# Editing an antibody against a helical face of a DUF302 protein

The surface this antibody covers is mostly helical and rich in aspartate and glutamate, with small hydrophobic patches between the charges and the start of the protein chain at one edge. It belongs to a bacterial DUF302 domain-containing protein.

Target sequence: MQYIETSTKSVQEVVDTIKQIAPKYKFGVLNVSNMKEILNSKGFDFKEECQIIDICNPSIANDFLSADIAIACVLPCKITVYTQDNETMIILNSLVQLVDDVNPDLVEVAQNAQEELLKIIDEAK

The binder is an antibody Fv, the paired variable domains of a heavy chain (HC) and a light chain (LC).

Starting design: VH: EVQLVQSGAEVKKPGASVKVSCKASGYTFTIYYLHWVRQAPGQGLEWIGGILPVNGRTKYRRKFQGRVTMTADTSTSTVYMELSSLRSEDTAVYYCTRLKFLPYPNSGEYWGQGTLVTVSS VL: DVQVTQSPSSLSASVGDRVTITCRSSQSALFIAGKNLLSWYLHKPGKAPQLLIYGASNRESGVPDRFSGSGSGTDFTLTISSLQPEDFATYYCLQRHKLLLTFGQGTKVEIK

Predicted complex (target, then binder):
């Protein structure tokens, strides 16, 4: 299940805003992959904006990894900001569903993390 | 304003089935387990099972396996519990609940108002 | 199956008394260091159960500070430091283990 929001801001404006807001929720942006830039640098003519944000709250990550290090396969959390039909789109995959597929015992940790990420998206959009 | 609102009281005969609903509001329905807990007259609290609406994953207490079915309707934010092959000892108040175990800001504890199911000949 | 046993099954006490109730499980409730999947409830007839303590030792919002929880792993204690008239009720512990939830059999606290 995916959570999708729209924004009147540009993709870059949304990404920059997420970087500014995330620390308020104790999240840090670990990496941003600009897929348009990457693909164009490799010779492809990719026209849409697509930026993939790796985002992490260290305290939540410590709880996840201390309980079951194998959960790392679904971490860090990803927020993707992209263009579709001249609109800015923000997508987050259900962390709760991803975690439930690997270790259902960690779902309460995933619920908390997902609610915080949705707040970040709602404030940034 | 999280609310869990259950369907009304039911009277059933032995051997019948009952389906109790629980409509959730005020939170992200799909990502929280909803549990069913019952209390028969003069008895303690008993967990029946739970469902995660996002994928329909269920867990049932072994005692109820084969007699209970839980389903979720995400379009109406409603969970259903169906108990079949009813016996007089199934007479109880049935609660739906969202439970809290860990100290996270978004964790919360909520209980429905309860549904009396009476099984009598 | 996880077995959860409360002790005592009932007790009589007076207002002002210190009350302790124990909960013992056949399976560890430890999730990670300092976090146990065990809760304590107060239950009165005709009402939904009321959460008192979660994570073994965290007091729920609005619960008086006379209620405290302790323990880790398989052994847990609920303490009421000075019993009040509204505290005469049945108390339950609840454990989660691998998505299975198990209530203790209950402890009835009666006025003497």
């Amino acid at each position: 299940m995916q959570y999708i929001e729209t924004s009147t801001k540009s993709v870059q404006e949304v990404v920059d805003t997420i970087k500014q807001i995330a620390p308020k929720y104790k999240f840090g942006v670990l990496n941003v992959s600009n897929m348009k830039e990457i693909l164009n640098s490799k010779g492809f003519d990719f026209k849409e904006e697509c930026q993939i944000i790796d985002i992490c709250n260290p305290s939540i990550a410590n709880d996840f990894l201390s309980a079951d290090i194998a959960i790392a396969c679904v971490l860090p959390c990803k927020i993707t900001v992209y263009t579709q039909d001249n609109e800015t789109m923000i997508i987050l995959n259900s962390l709760v569903q991803l975690v439930d597929d690997v270790n259902p015992d960690l779902v309460e940790v995933a619920q908390n993390a997902q609610e915080e990420l949705l707040k970040i998206i709602d404030e940034a959009k | 304003e999280v609310q869990l609102v259950q369907s009304g009281a039911e009277v059933k005969k032995p051997g019948a089935s009952v389906k109790v609903s629980c409509k959730a509001s005020g939170y992200t329905f799909t990502i929280y387990y909803l549990h069913w807990v019952r209390q028969a007259p003069g008895q303690g609290l008993e967990w029946i099972g739970g469902i995660l609406p996002v994928n329909g994953r269920t867990k049932y207490r072994r005692k109820f396996q084969g007699r209970v079915t839980m389903t979720a309707d995400t379009s109406t934010s409603t969970v259903y519990m169906e108990l079949s092959s009813l016996r007089s000892e199934d007479t109880a108040v049935y609660y739906c609940t969202r439970l809290k175990f860990l100290p996270y800001p978004n964790s919360g504890e909520y209980w429905g108002q309860g549904t009396l199911v009476t099984v009598s000949s | 199956d996880v077995q959860v046993t409360q002790s005592p099954s009932s007790l009589s006490a007076s207002v002002g008394d210190r009350v302790t109730i124990t909960c013992r499980s056949s399976q560890s409730a430890l999730f990670i260091a300092g976090k146990n999947l065990l809760s304590w409830y107060l239950h009165k007839p005709g009402k939904a159960p009321q959460l008192l303590i979660y994570g073994a030792s965290n007091r729920e919002s609005g619960v008086p500070d006379r209620f405290s929880g302790s323990g880790s792993g398989t052994d847990f204690t609920l303490t009421i430091s000075s019993l009040q008239p509204e505290d005469f009720a049945t108390y339950y512990c609840l454990q989660r283990h691998k998505l299975l939830l198990t209530f203790g059999q209950g402890t009835k606290v009666e006025i003497k």

Binder residues carry an HC or LC label, and unlabelled residues are the target's. Numbering is sequential along each chain rather than following an antibody scheme. A script chooses the edits and applies them to the running best, initially the starting design. All structures and outcomes here are computed, not measured.

## 1. HC Tyr104Phe

Where does the HC Tyr104Phe variant stand relative to the running best?

Result: Behind it in predicted binding.

In CDR-H3, HC Tyr104 hydrogen-bonds to Asp63 and rests against Glu108, Val109 and Asn112. Phenylalanine, lacking the hydroxyl, keeps only Val109 and Asn112, and nearby contacts slip too. The hydroxyl probably helps seat the ring beside these acidic residues.

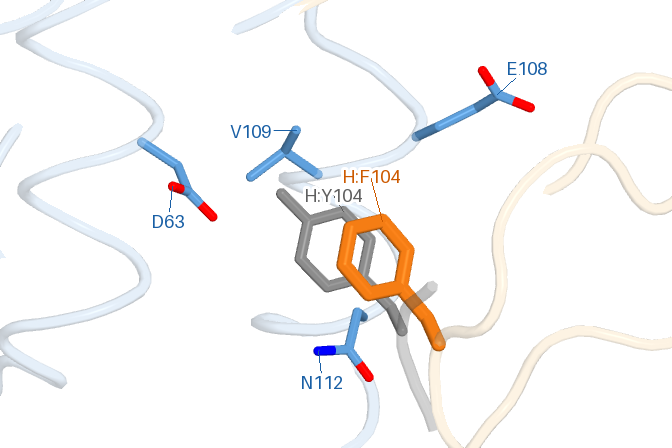
HC Tyr104Phe, with the old side chain in gray, the new one in orange, and target residues Asp63, Glu108, Val109 and Asn112 in blue. In every panel, a dashed line is a polar contact in that particular model; some don't hold up in repeat predictions, and the text doesn't count them.

## 2. HC Arg57Leu and HC Asn106Tyr

Imagine changing only HC Arg57Leu and HC Asn106Tyr. How would affinity compare?

Result: Lower predicted affinity.

Leucine gives up the salt bridge from HC Arg57 in CDR-H2 to Asp100 and hardly reaches that residue. In CDR-H3, HC Tyr106 lies along the helix and still bonds to Lys119, but loses asparagine's side-chain hydrogen bonds to Asn112 and Glu116. Either loss of polar pairing could be responsible.

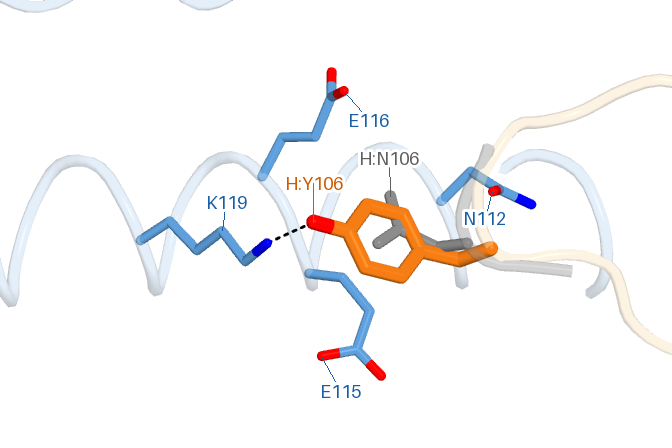
HC Asn106Tyr with target residues Asn112, Glu115, Glu116 and Lys119.

## 3. HC Val54Pro and LC Leu37Arg

Is the variant with HC Val54Pro and LC Leu37Arg predicted to be the better binder?

Result: Yes, predicted better, and both edits carry forward.

LC Leu37 in CDR-L1 has no lasting contact with the target, whereas arginine forms a salt bridge with Asp105 and a hydrogen bond to its backbone. HC Pro54 touches Met1 and Gln97 just as valine does, though it may stiffen CDR-H2. This variant alone cannot divide the credit.

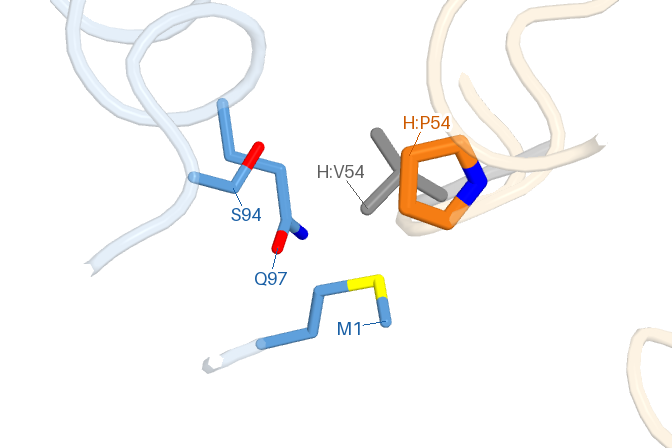
HC Val54Pro with target residues Met1, Ser94 and Gln97.

## 4. HC Asn55Tyr

Would ordering HC Asn55Tyr give us a better binder than we have now?

Result: No, it is expected to be worse.

HC Asn55 in CDR-H2 hydrogen-bonds to Asp100. Tyrosine instead bonds to Gln97 and the backbone of Met1, while HC Arg57 gains a salt bridge with Asp101. These additions apparently fail to make up for placing a bulky neutral ring where a small amide engages the acid.

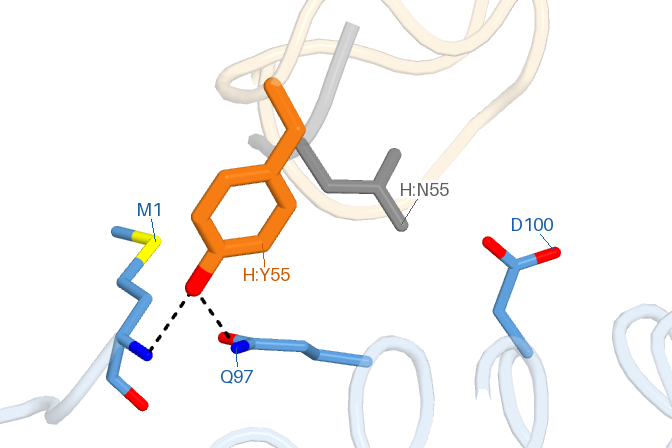
HC Asn55Tyr with target residues Met1, Gln97 and Asp100.

## 5. HC Leu102Tyr and LC Phe31Leu

Where does a variant combining HC Leu102Tyr and LC Phe31Leu stand?

Result: Level with the running best in predicted binding, so neither edit is kept.

In CDR-H3, HC Tyr102 stays against Glu108 but loses the backbone hydrogen bond to it. In CDR-L1, the smaller LC Leu31 keeps Leu106 and lets go of Val109. Both sites may be tolerant, or the effects may cancel.

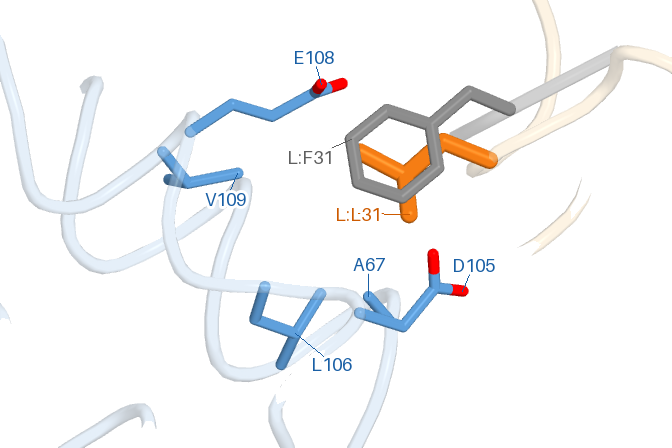
LC Phe31Leu with target residues Ala67, Asp105, Leu106, Glu108 and Val109.

## 6. LC Phe31Trp

Suppose the only difference from the running best is LC Phe31Trp. What happens to affinity?

Result: Predicted affinity is roughly unchanged, and phenylalanine stays.

Tryptophan covers the same Leu106 and Val109 patch and adds a hydrogen bond to Asp105. Nearby, Glu108 gains a salt bridge with LC Arg37 but loses its bonds to the CDR-H3 backbone. The larger ring seems to redistribute contacts without a net benefit.

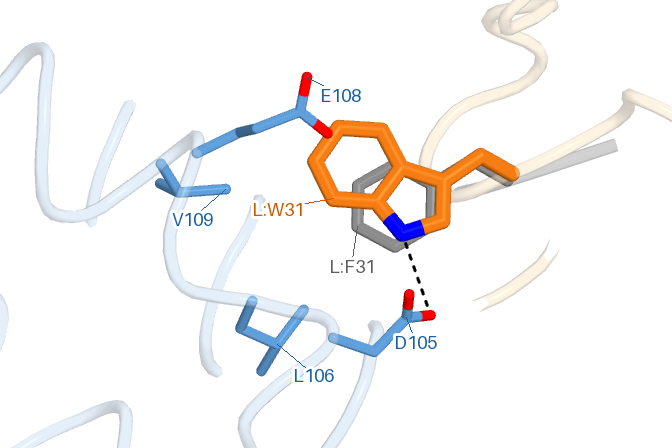
LC Phe31Trp with target residues Asp105, Leu106, Glu108 and Val109.

## 7. HC Thr30Asn

Is HC Thr30Asn predicted to improve the binder?

Result: No, predicted worse.

HC Thr30 in CDR-H1 touches Met1 and hydrogen-bonds to Tyr3. Asparagine keeps Met1 but misses that bond, and HC Thr28 also comes away from Tyr3. Both side chains are polar, so threonine's advantage probably lies in its branched shape and the placement of its hydroxyl.

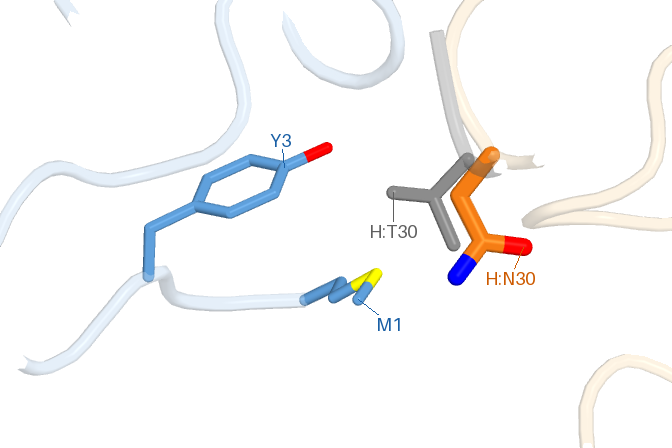
HC Thr30Asn with target residues Met1 and Tyr3.

## 8. HC Ile31Tyr

Would we get a better binder by ordering HC Ile31Tyr?

Result: No, the prediction is a worse binder.

HC Ile31 sits against Gln111, Gln114 and Glu115. Tyrosine preserves the backbone bond to Gln111 and extends to Val96 and Leu118, but neighbouring binder residues lose contacts with Tyr3 and Met1. The ring may win its extra reach by displacing that edge of the interface.

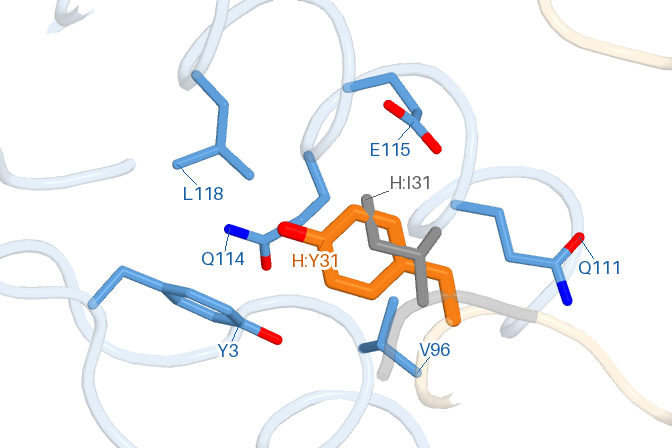
HC Ile31Tyr with target residues Tyr3, Val96, Gln111, Gln114, Glu115 and Leu118.

## 9. HC Tyr32Ala and LC Ile32Asn

How does the variant with HC Tyr32Ala and LC Ile32Asn place against the running best?

Result: Far behind in predicted binding.

HC Tyr32 in CDR-H1 lies against Glu115 and hydrogen-bonds to it, while alanine retains only the contact with Gln111. In CDR-L1, LC Asn32 trades isoleucine's packing against Asp63 and Ala67 for a bond to the Asp63 backbone. Lost packing on either chain could explain the drop, which comes despite a new salt bridge from HC Arg98 to Glu115.

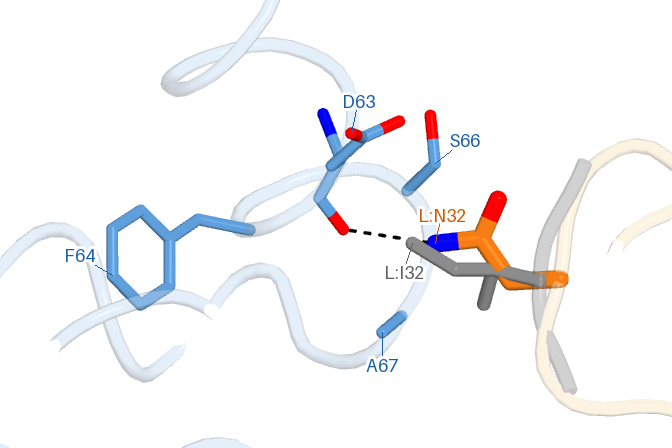
LC Ile32Asn with target residues Asp63, Phe64, Ser66 and Ala67.

## 10. LC Ile32Arg

Picture the running best with just LC Ile32Arg. How would its affinity compare?

Result: Comparable predicted affinity, so isoleucine stays.

Arginine loses Ala67 but remains against Asp63 and forms a salt bridge with it, plausibly an even trade. Isoleucine therefore looks replaceable. That hints at HC Tyr32Ala as the costlier edit in variant 9, although LC Ile32Asn is not tested alone.

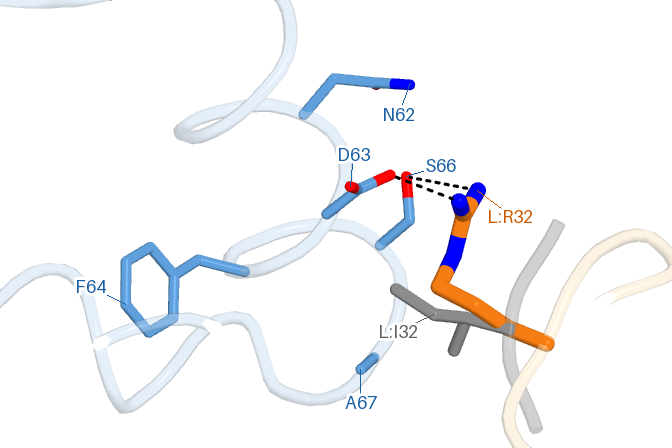
LC Ile32Arg with target residues Asn62, Asp63, Phe64, Ser66 and Ala67.

## 11. LC Arg96Lys

Is the LC Arg96Lys variant predicted to be the better binder here?

Result: Yes, predicted better, and it becomes the running best.

LC Arg96 in CDR-L3 shares its charge between Asp105 and Glu108. Lysine pairs with Glu108 alone and lies against it, and LC Arg37 now reaches Glu108 too. The slimmer cation may fit better here, though the contacts are not decisive, since Glu108 also loses its bonds to the CDR-H3 backbone.

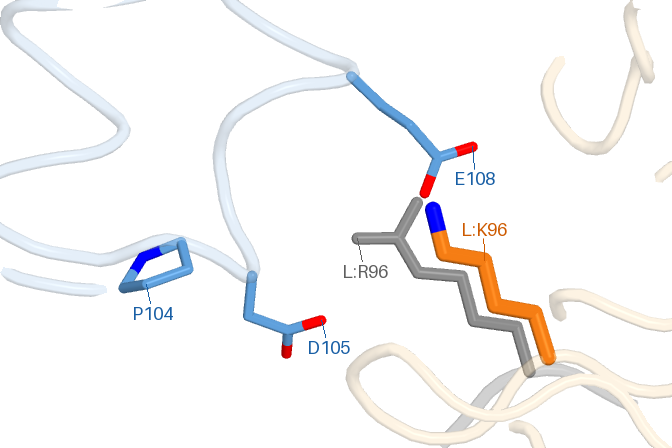
LC Arg96Lys with target residues Pro104, Asp105 and Glu108.

## 12. HC Tyr33Ile

Would ordering HC Tyr33Ile improve on what we have?

Result: Yes, a better binder is expected, and the edit carries forward.

In the running best, HC Tyr33 in CDR-H1 touches only Val107, without the hydrogen bond to Asp100 seen in the starting design. Isoleucine touches the same valine. A compact aliphatic group may suit that hydrophobic spot, but the contacts alone do not explain the gain.

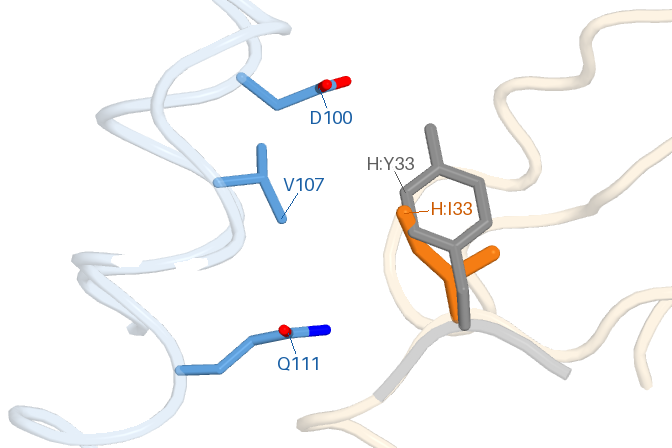
HC Tyr33Ile with target residues Asp100, Val107 and Gln111.

## 13. HC Leu52Lys

Where does HC Leu52Lys land relative to the running best?

Result: Behind it in modelled binding.

HC Leu52 in CDR-H2 nestles against Val96 and Asp100. Lysine gains a salt bridge with Asp100 but leaves Val96, and neighbouring contacts with Met1 and Gln97 disappear. Since HC Asn55 and HC Arg57 already engage Asp100, another charge is probably worth less than the hydrophobic contact it replaces.

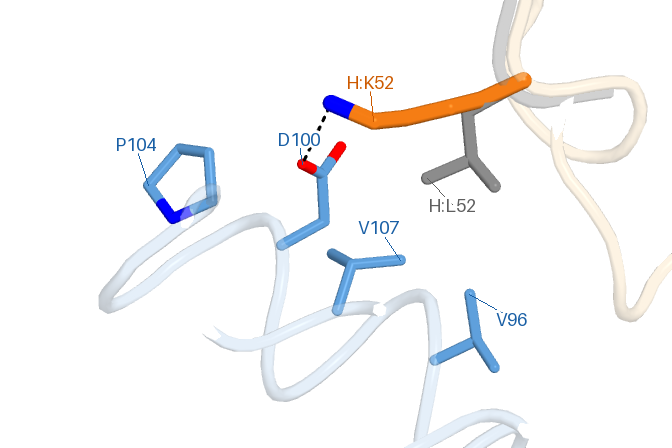
HC Leu52Lys with target residues Val96, Asp100, Pro104 and Val107.

## 14. HC Asn55Tyr

Imagine HC Asn55Tyr on the current running best. How would affinity compare?

Result: Lower predicted affinity.

Tyrosine again reaches Met1 and Gln97 at the expense of asparagine's hydrogen bond to Asp100. The agreement with variant 4, despite the edits adopted since, suggests that the cost is local to this site.

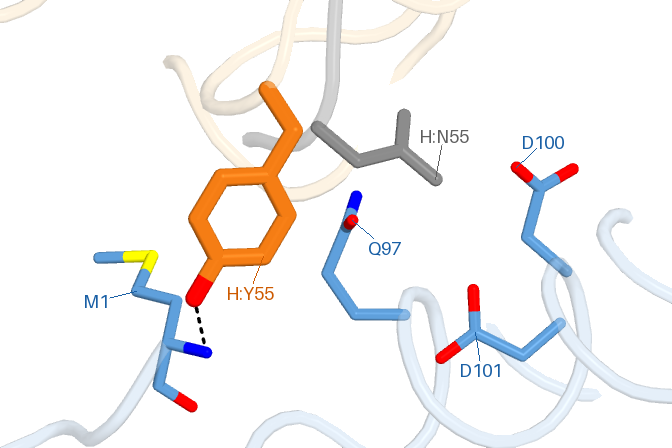
HC Asn55Tyr with target residues Met1, Gln97, Asp100 and Asp101.

## 15. LC Arg37Leu

Is LC Arg37Leu, which restores the starting residue, predicted to bind better?

Result: No, predicted comparable, and arginine stays.

Leucine drops the salt bridges to Asp105 and Glu108 and offers nothing in their place. Those bridges may only just repay the cost of taking charges out of water. This points toward HC Val54Pro as the useful edit in variant 3, though the binder has changed since then.

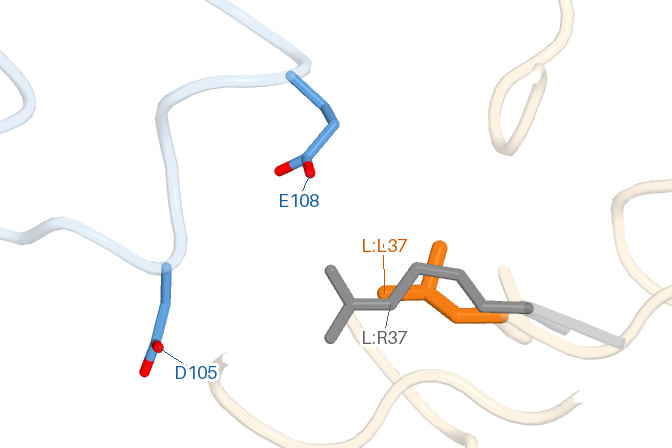
LC Arg37Leu with target residues Asp105 and Glu108.

## 16. HC Asn55Arg

Would ordering HC Asn55Arg give us a better binder?

Result: No, an equivalent one is predicted, so asparagine stays.

Like tyrosine, arginine loses the bond to Asp100 and stays against Gln97. Unlike tyrosine, it forms its own salt bridge with Asp101. This position seems to favor a side chain that directly engages one of these aspartates.

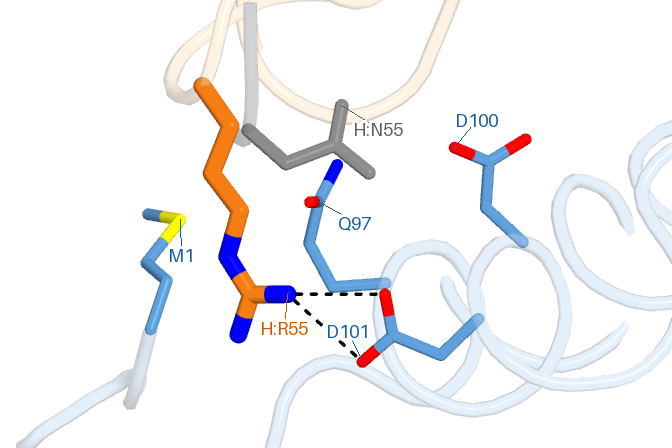
HC Asn55Arg with target residues Met1, Gln97, Asp100 and Asp101.

## The final design

The overall best is variant 12, carrying HC Tyr33Ile, HC Val54Pro, LC Leu37Arg and LC Arg96Lys. It is predicted to bind far better than the starting design, and its interface is modelled with confidence.

Final sequence: VH: EVQLVQSGAEVKKPGASVKVSCKASGYTFTIYILHWVRQAPGQGLEWIGGILPPNGRTKYRRKFQGRVTMTADTSTSTVYMELSSLRSEDTAVYYCTRLKFLPYPNSGEYWGQGTLVTVSS VL: DVQVTQSPSSLSASVGDRVTITCRSSQSALFIAGKNRLSWYLHKPGKAPQLLIYGASNRESGVPDRFSGSGSGTDFTLTISSLQPEDFATYYCLQKHKLLLTFGQGTKVEIK

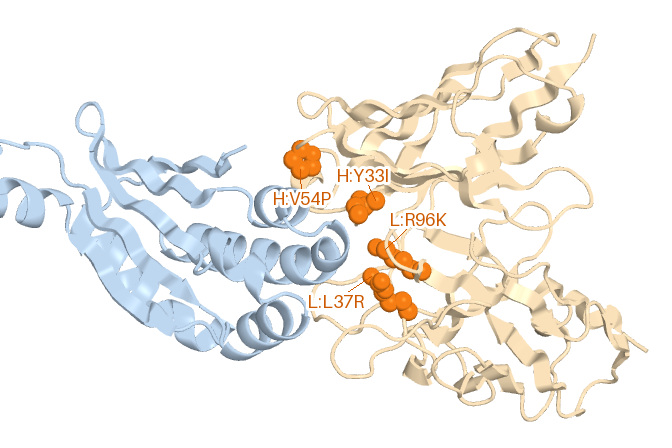
The final complex, with the target in pale blue, the binder in pale orange and side chains that differ from the start as orange spheres.

## What this target wants from a binder

The predictions favor compact nonpolar side chains across CDR-H1 and CDR-H2: HC Ile31 along Gln111 and Gln114, HC Ile33 on Val107, HC Leu52 on Val96 and probably HC Pro54 by Met1. They also favor well-placed polar groups, with HC Thr30 at Tyr3 and HC Asn55 at Asp100. HC Tyr104 is preferred to phenylalanine, although its bond to Asp63 is absent from the final model. HC Tyr32 at Glu115, HC Arg57 at Asp100 and HC Asn106 at Asn112 and Glu116 look worth keeping, on the weaker evidence of paired edits.

On the light chain, the predictions prefer LC Lys96 against Glu108, while LC positions 31, 32 and 37 allow some variety.

They disfavor tyrosine at HC positions 31 and 55, and a lysine in place of HC Leu52. Acidic as this surface is, an extra salt bridge does not reliably improve predicted binding, and the fit of each side chain appears to matter more than added positive charge.